# Interface substitutions in an antibody Fv directed at Discoidin-2

The target is the F5/8 type C domain of *Dictyostelium discoideum* Discoidin-2: CLANALLNLRSSTDYNADHGVKNSILNFSNSKDASRFDGSESWSSSVLDKNQFIVAGSDSVKHFVAISTQGRGDHDQWVTSYKLRYTLDNVNWVEYNNGEIINANKDRNSIVTINFNPPIKARSIAIHPQTYNNHISLRWELYAL

The starting Fv is: VH: QVQLQESGPGLVKPSETLSLTCTVSGFSLSGFNWHWVRQAPGKGLEWLGVINSHLDTYYNTPFTSRLTISVDTSKNQFSLKLSSVTAADTAVYYCARMRLDYIDHWGQGTLVTVSS VL: EIVLTQSPDFQSVTPKEKVTITCRASQSLRHSLHWYQQKPDQSPKLLIKHALKLVSGIPSRFSGSGSGTDFTLTINSLEAEDAATYYCQQTFHNGYTFGQGTKLEIK

The site consists mostly of loops. VH CDR-H2 meets target residues Tyr132 to Asn134, while CDR-H3 reaches Tyr15, His19, Arg72 and His135. VL covers the target loop around Phe37, forms salt bridges with Asp18 and Glu41, and contacts Asp74 to Asp76.

Numbering is sequential along each chain. Binder residues are marked VH or VL, and unmarked residues belong to the target. Each step is compared with the reference, the best design up to that point. All structures and effects are computational predictions, assessed at the interface rather than measured.

## Charged and aromatic contacts across VH and VL

The first step changes VH Asp101 to Glu and VL Arg30 to Asn, and predicted affinity decreases. In the reference, the aspartate hydrogen-bonds to His19 and pairs with Arg72, while the arginine pairs with Glu41. The variant cannot be placed reliably, so disruption of these salt bridges, by a longer acid and a neutral amide, is only an inference.

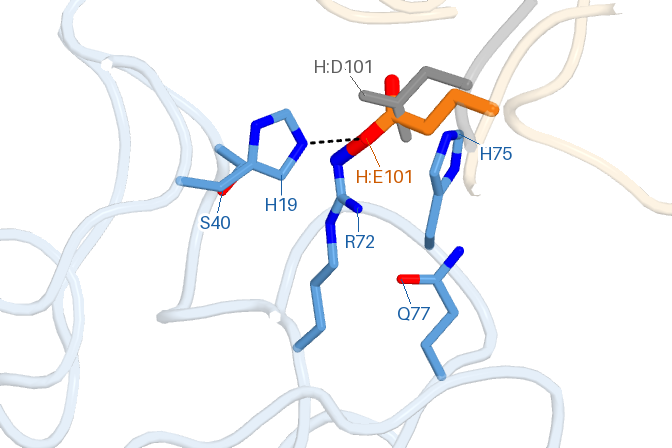
VH Asp101 to Glu beside His19 and Arg72, with the old side chain gray, the new one orange and target residues blue. These views use one predicted model apiece and draw its polar contacts as dashes; the text follows the consensus of the predictions, so the two can differ.

Combining VH Ser53 to Phe, VH Asp101 to Trp and VL His31 to Leu gives a poorer predicted binder. The serine only grazes Leu48 and Tyr132, whereas the histidine bonds to the Arg36 backbone and rests on Phe37. The new arrangement is uncertain, but leucine cannot supply that side-chain hydrogen bond, nor tryptophan a salt bridge to Arg72.

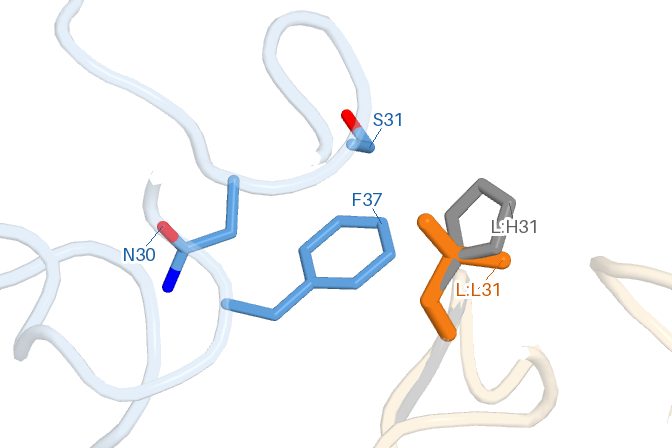
VL His31 to Leu near Asn30 and Phe37, with the old binder superimposed on the new pose.

VH His54 to Ile with VL His50 to Leu is predicted to weaken binding. The first histidine hydrogen-bonds to and lies against Tyr132, and the second contacts Phe37. Aliphatic side chains may suit these aromatic partners less well, although no dependable model of the complex confirms this.

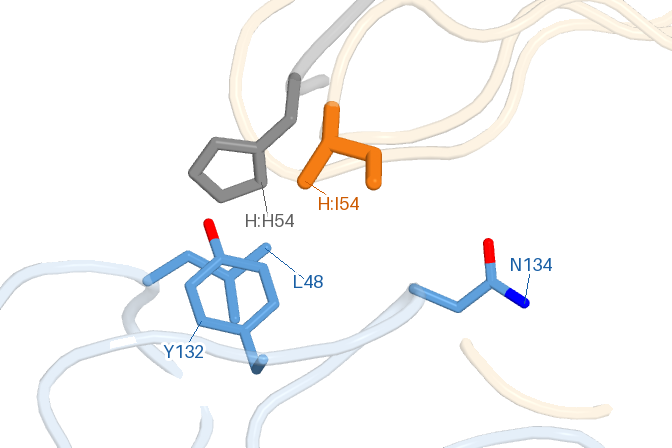
VH His54 to Ile beside Leu48, Tyr132 and Asn134.

The next step, VH Tyr58 to Thr with VL Arg30 to Tyr, is predicted to be harmful. Threonine is probably too short to keep the hydrogen bond to Asn133, and tyrosine offers Glu41 no positive charge. The binding geometry is unresolved, and the starting Fv remains the reference.

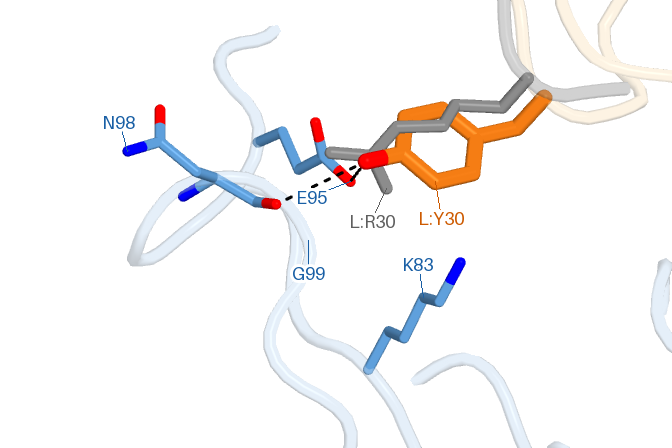
VL Arg30 to Tyr near Lys83, Glu95 and Asn98, with the old binder overlaid on the new pose.

## Around His75 and Tyr132

When VH Met98 to Phe accompanies VL Asn94 to Ser, predicted affinity increases greatly, and both are carried forward. The methionine has no stable partner, but phenylalanine settles against His75, and the VH Leu100 backbone gains a hydrogen bond to Arg72. Serine gives up the asparagine's bonds and packing with Asp76, and VL also loses a bond to Asp74 and packing against Arg108. Ring contact with His75 plausibly outweighs these losses, though neither substitution is tested alone.

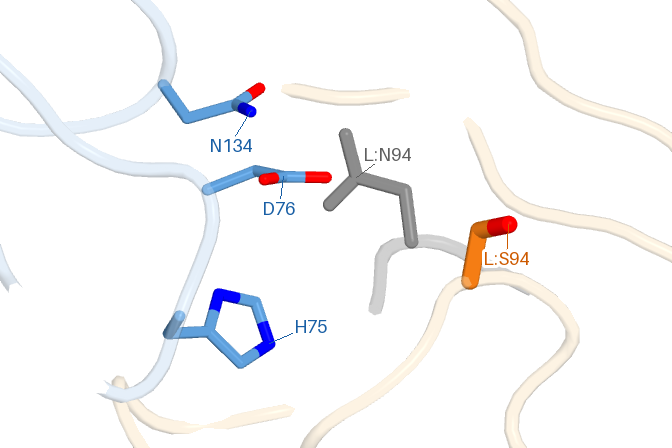
VL Asn94 to Ser beside His75 and Asp76.

VH His54 to Gln is predicted to strengthen binding and joins the reference. The histidine at this stage only leans on Tyr132. Glutamine preserves that contact and adds hydrogen bonds to the backbones of Tyr132 and Asn134, suggesting that its flexible amide reaches groups the ring does not.

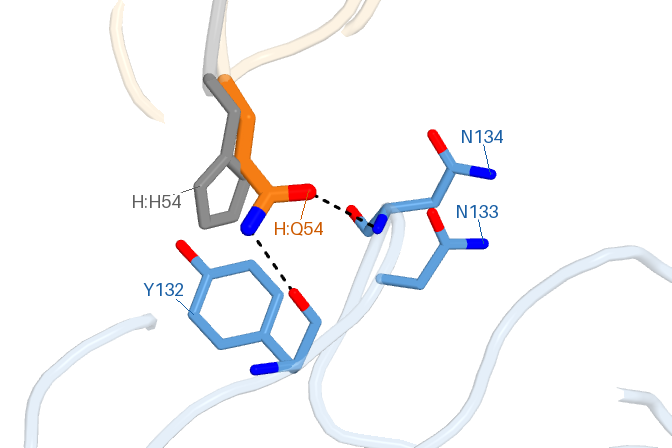
VH His54 to Gln beside Tyr132, Asn133 and Asn134.

## The Phe37 loop and the surface around Tyr15

VH Gly31 to Trp with VL His31 to Asn yields a much poorer predicted binder. The glycine merely brushes Leu48, while the histidine lies against Arg36 and Phe37 and bonds to the Arg36 backbone. Added bulk in VH or loss of the ring in VL could be responsible, but the variant has no trustworthy pose to distinguish them.

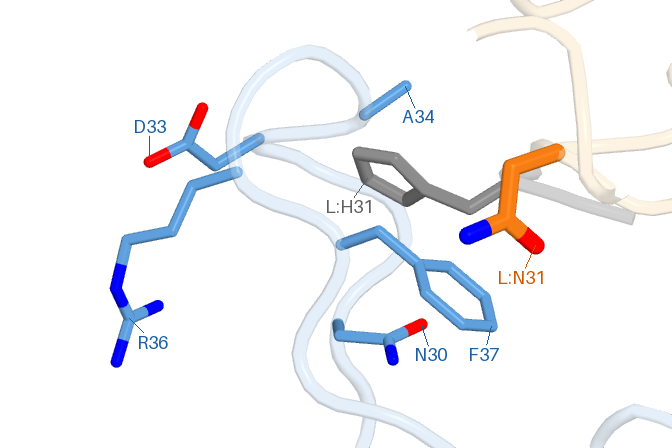
VL His31 to Asn beside Asn30, Arg36 and Phe37.

Changing VH Leu100 to Pro is predicted to be damaging. Packing against Tyr15, His19 and His135 persists, but a backbone hydrogen bond moves from Arg72 to His75. VH Asn52 and VH Gln54 lose their bonds to Asn134, although VH Gly31 and VH Asn33 gain bonds to Leu48 and Asn134, respectively. Proline's constrained backbone may shift how VH sits.

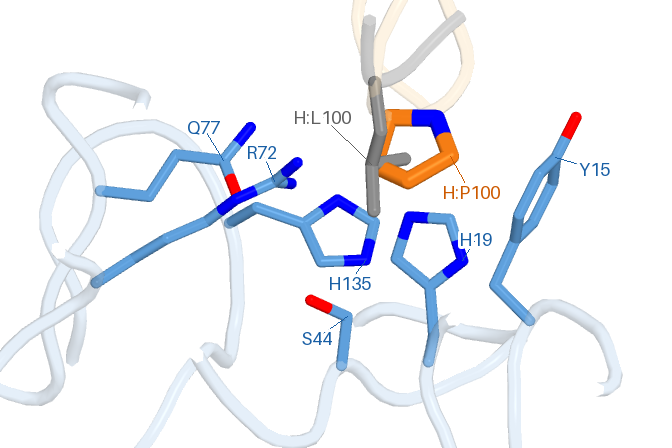
VH Leu100 to Pro among Tyr15, His19, Arg72 and His135.

Together, VH Arg99 to Asp, VL Arg30 to Lys and VL Leu52 to Val are predicted to be advantageous, and all are retained. Aspartate stays against Tyr15 without the arginine's hydrogen bond, lysine preserves the Glu41 salt bridge, and valine still covers Ser35 to Phe37. New hydrogen bonds link VH Ser53 to the Asn134 backbone and VL Ser67 to the Lys32 backbone. The benefit may therefore be indirect, and it cannot be assigned to one substitution.

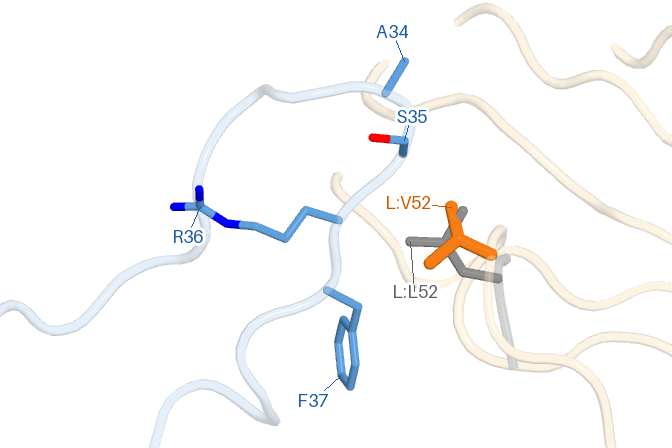
VL Leu52 to Val beside Ser35, Arg36 and Phe37.

With VL His50 to Leu alone, predicted affinity decreases. Leucine still touches Phe37, and VL Lys53 gains packing against Asp18, but VH Asp101 loses a hydrogen bond to Ser40. The histidine may help organize this polar neighborhood.

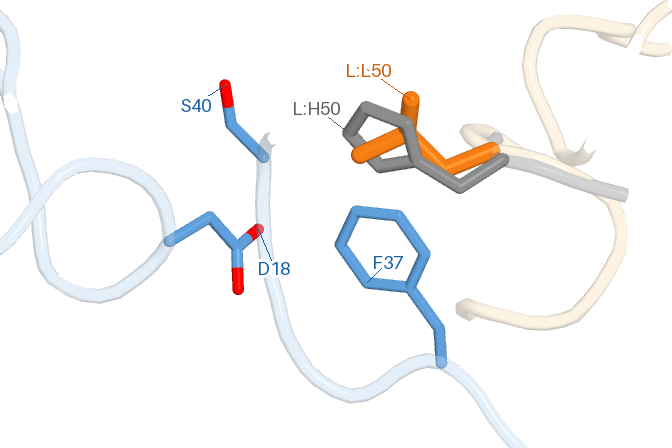
VL His50 to Leu beside Asp18, Phe37 and Ser40.

## Polar contacts at Asn134 and Glu41

Shortening VH Gln54 to Asn produces a poorer predicted binder. The amide now scarcely reaches Tyr132 to Asn134, forfeiting glutamine's backbone bonds and packing. Bonds to Ser40 and His75 also disappear elsewhere, while others form to Asn134 and Asp74. Since the functional group is unchanged, reach is the likely explanation.

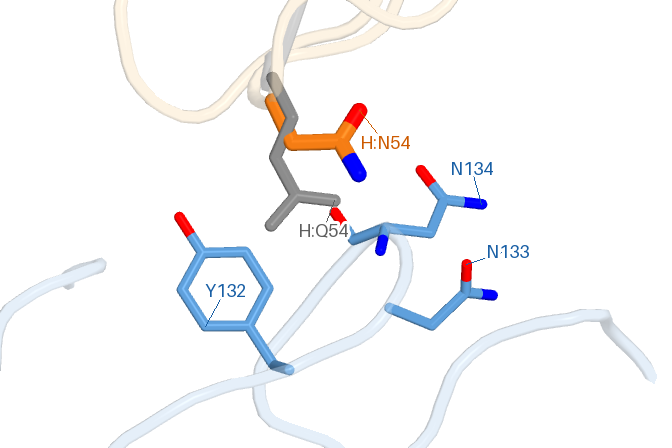
VH Gln54 to Asn beside Tyr132, Asn133 and Asn134.

VH Gly31 to Lys with VL Lys30 to Arg is predicted to weaken binding slightly. The new lysine contacts Ser46 and bonds to its backbone, and arginine maintains the Glu41 salt bridge. Despite added contacts with Gln77 and Asp33, the bond from VH Asp101 to Ser40 is lost, which may tip the balance.

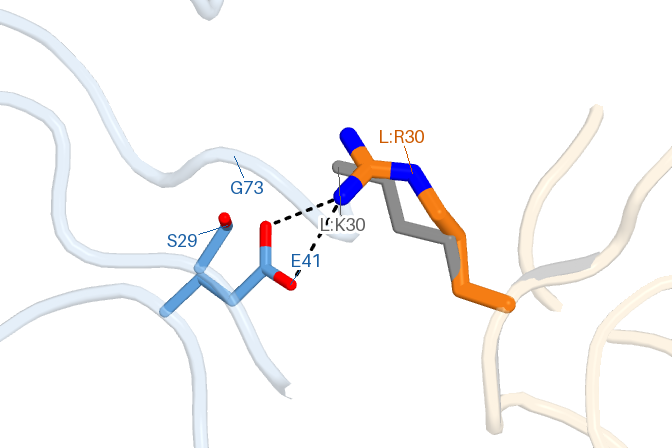
VL Lys30 to Arg beside Ser29, Glu41 and Gly73.

## Packing near Phe37 and His135

Introducing VL His31 to Trp and VL His50 to Tyr is predicted to be harmful. Both rings retain contact with Phe37. Tryptophan trades the Arg36 backbone bond for packing, and tyrosine adds a bond to Arg72. However, VH Ser53, VH Phe98 and VH Asp101 lose their respective interactions with Asn134, His75 and Ser40, suggesting that larger VL rings displace VH.

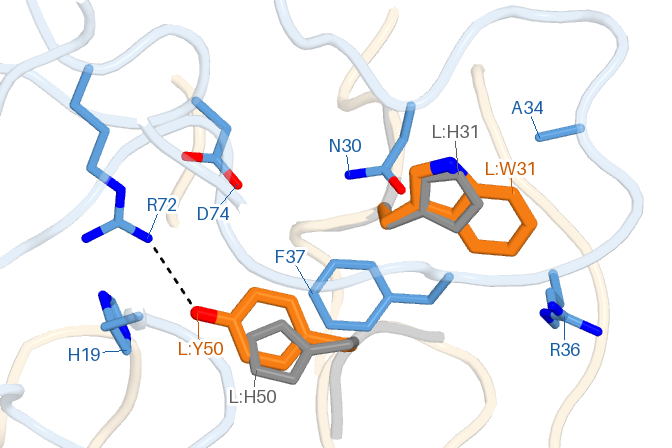
VL His31 to Trp and VL His50 to Tyr around Arg36, Phe37 and Arg72.

On changing VH Leu100 to Tyr, predicted affinity decreases sharply. Tyrosine stays against Tyr15 and His135 and gains contacts with His75, Gln77 and Asn134, but abandons His19 and the backbone bond to Arg72. The same three VH interactions vanish as in the preceding step, so the ring is probably too large to fit without disturbing its neighbors.

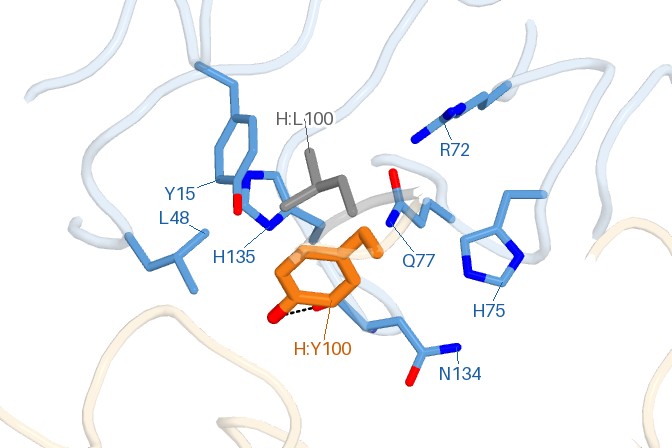
VH Leu100 to Tyr among Tyr15, His75, Asn134 and His135.

## The interface as a whole

The best design carries VH Gln54, VH Phe98, VH Asp99, VL Lys30, VL Val52 and VL Ser94. It is a far better predicted binder than the starting Fv, and its interface is modelled with confidence.

Its sequence is: VH: QVQLQESGPGLVKPSETLSLTCTVSGFSLSGFNWHWVRQAPGKGLEWLGVINSQLDTYYNTPFTSRLTISVDTSKNQFSLKLSSVTAADTAVYYCARFDLDYIDHWGQGTLVTVSS VL: EIVLTQSPDFQSVTPKEKVTITCRASQSLKHSLHWYQQKPDQSPKLLIKHAVKLVSGIPSRFSGSGSGTDFTLTINSLEAEDAATYYCQQTFHSGYTFGQGTKLEIK

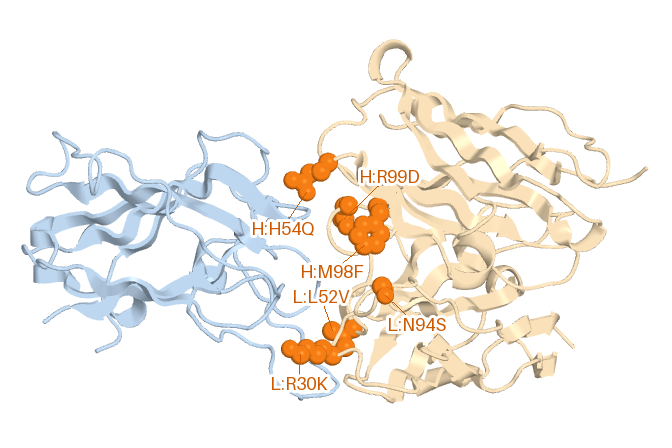
The final complex, with the target pale blue, the binder pale orange and side chains that differ from the start as orange spheres.

The predictions favor a CDR-H3 with VH Leu100 against Tyr15, His19 and His135, and VH Asp101 engaging His19, Ser40 and Arg72. Aromatic VH Phe98 against His75 is also favored, although its evidence is shared with VL Ser94. In CDR-H2, VH Gln54 provides an amide long enough to reach the backbones of Tyr132 and Asn134. In VL, the preferred designs keep a positive residue at position 30 for Glu41 and surround Phe37 with VL His31, VL His50 and aliphatic VL Val52.

The models argue directly against proline or tyrosine at VH 100, asparagine at VH 54 and leucine at VL 50. Combined substitutions also caution against replacing VH Asp101 or enlarging the VL histidines. A new local contact is not expected to help if it costs established interactions with Ser40, His75 and Asn134.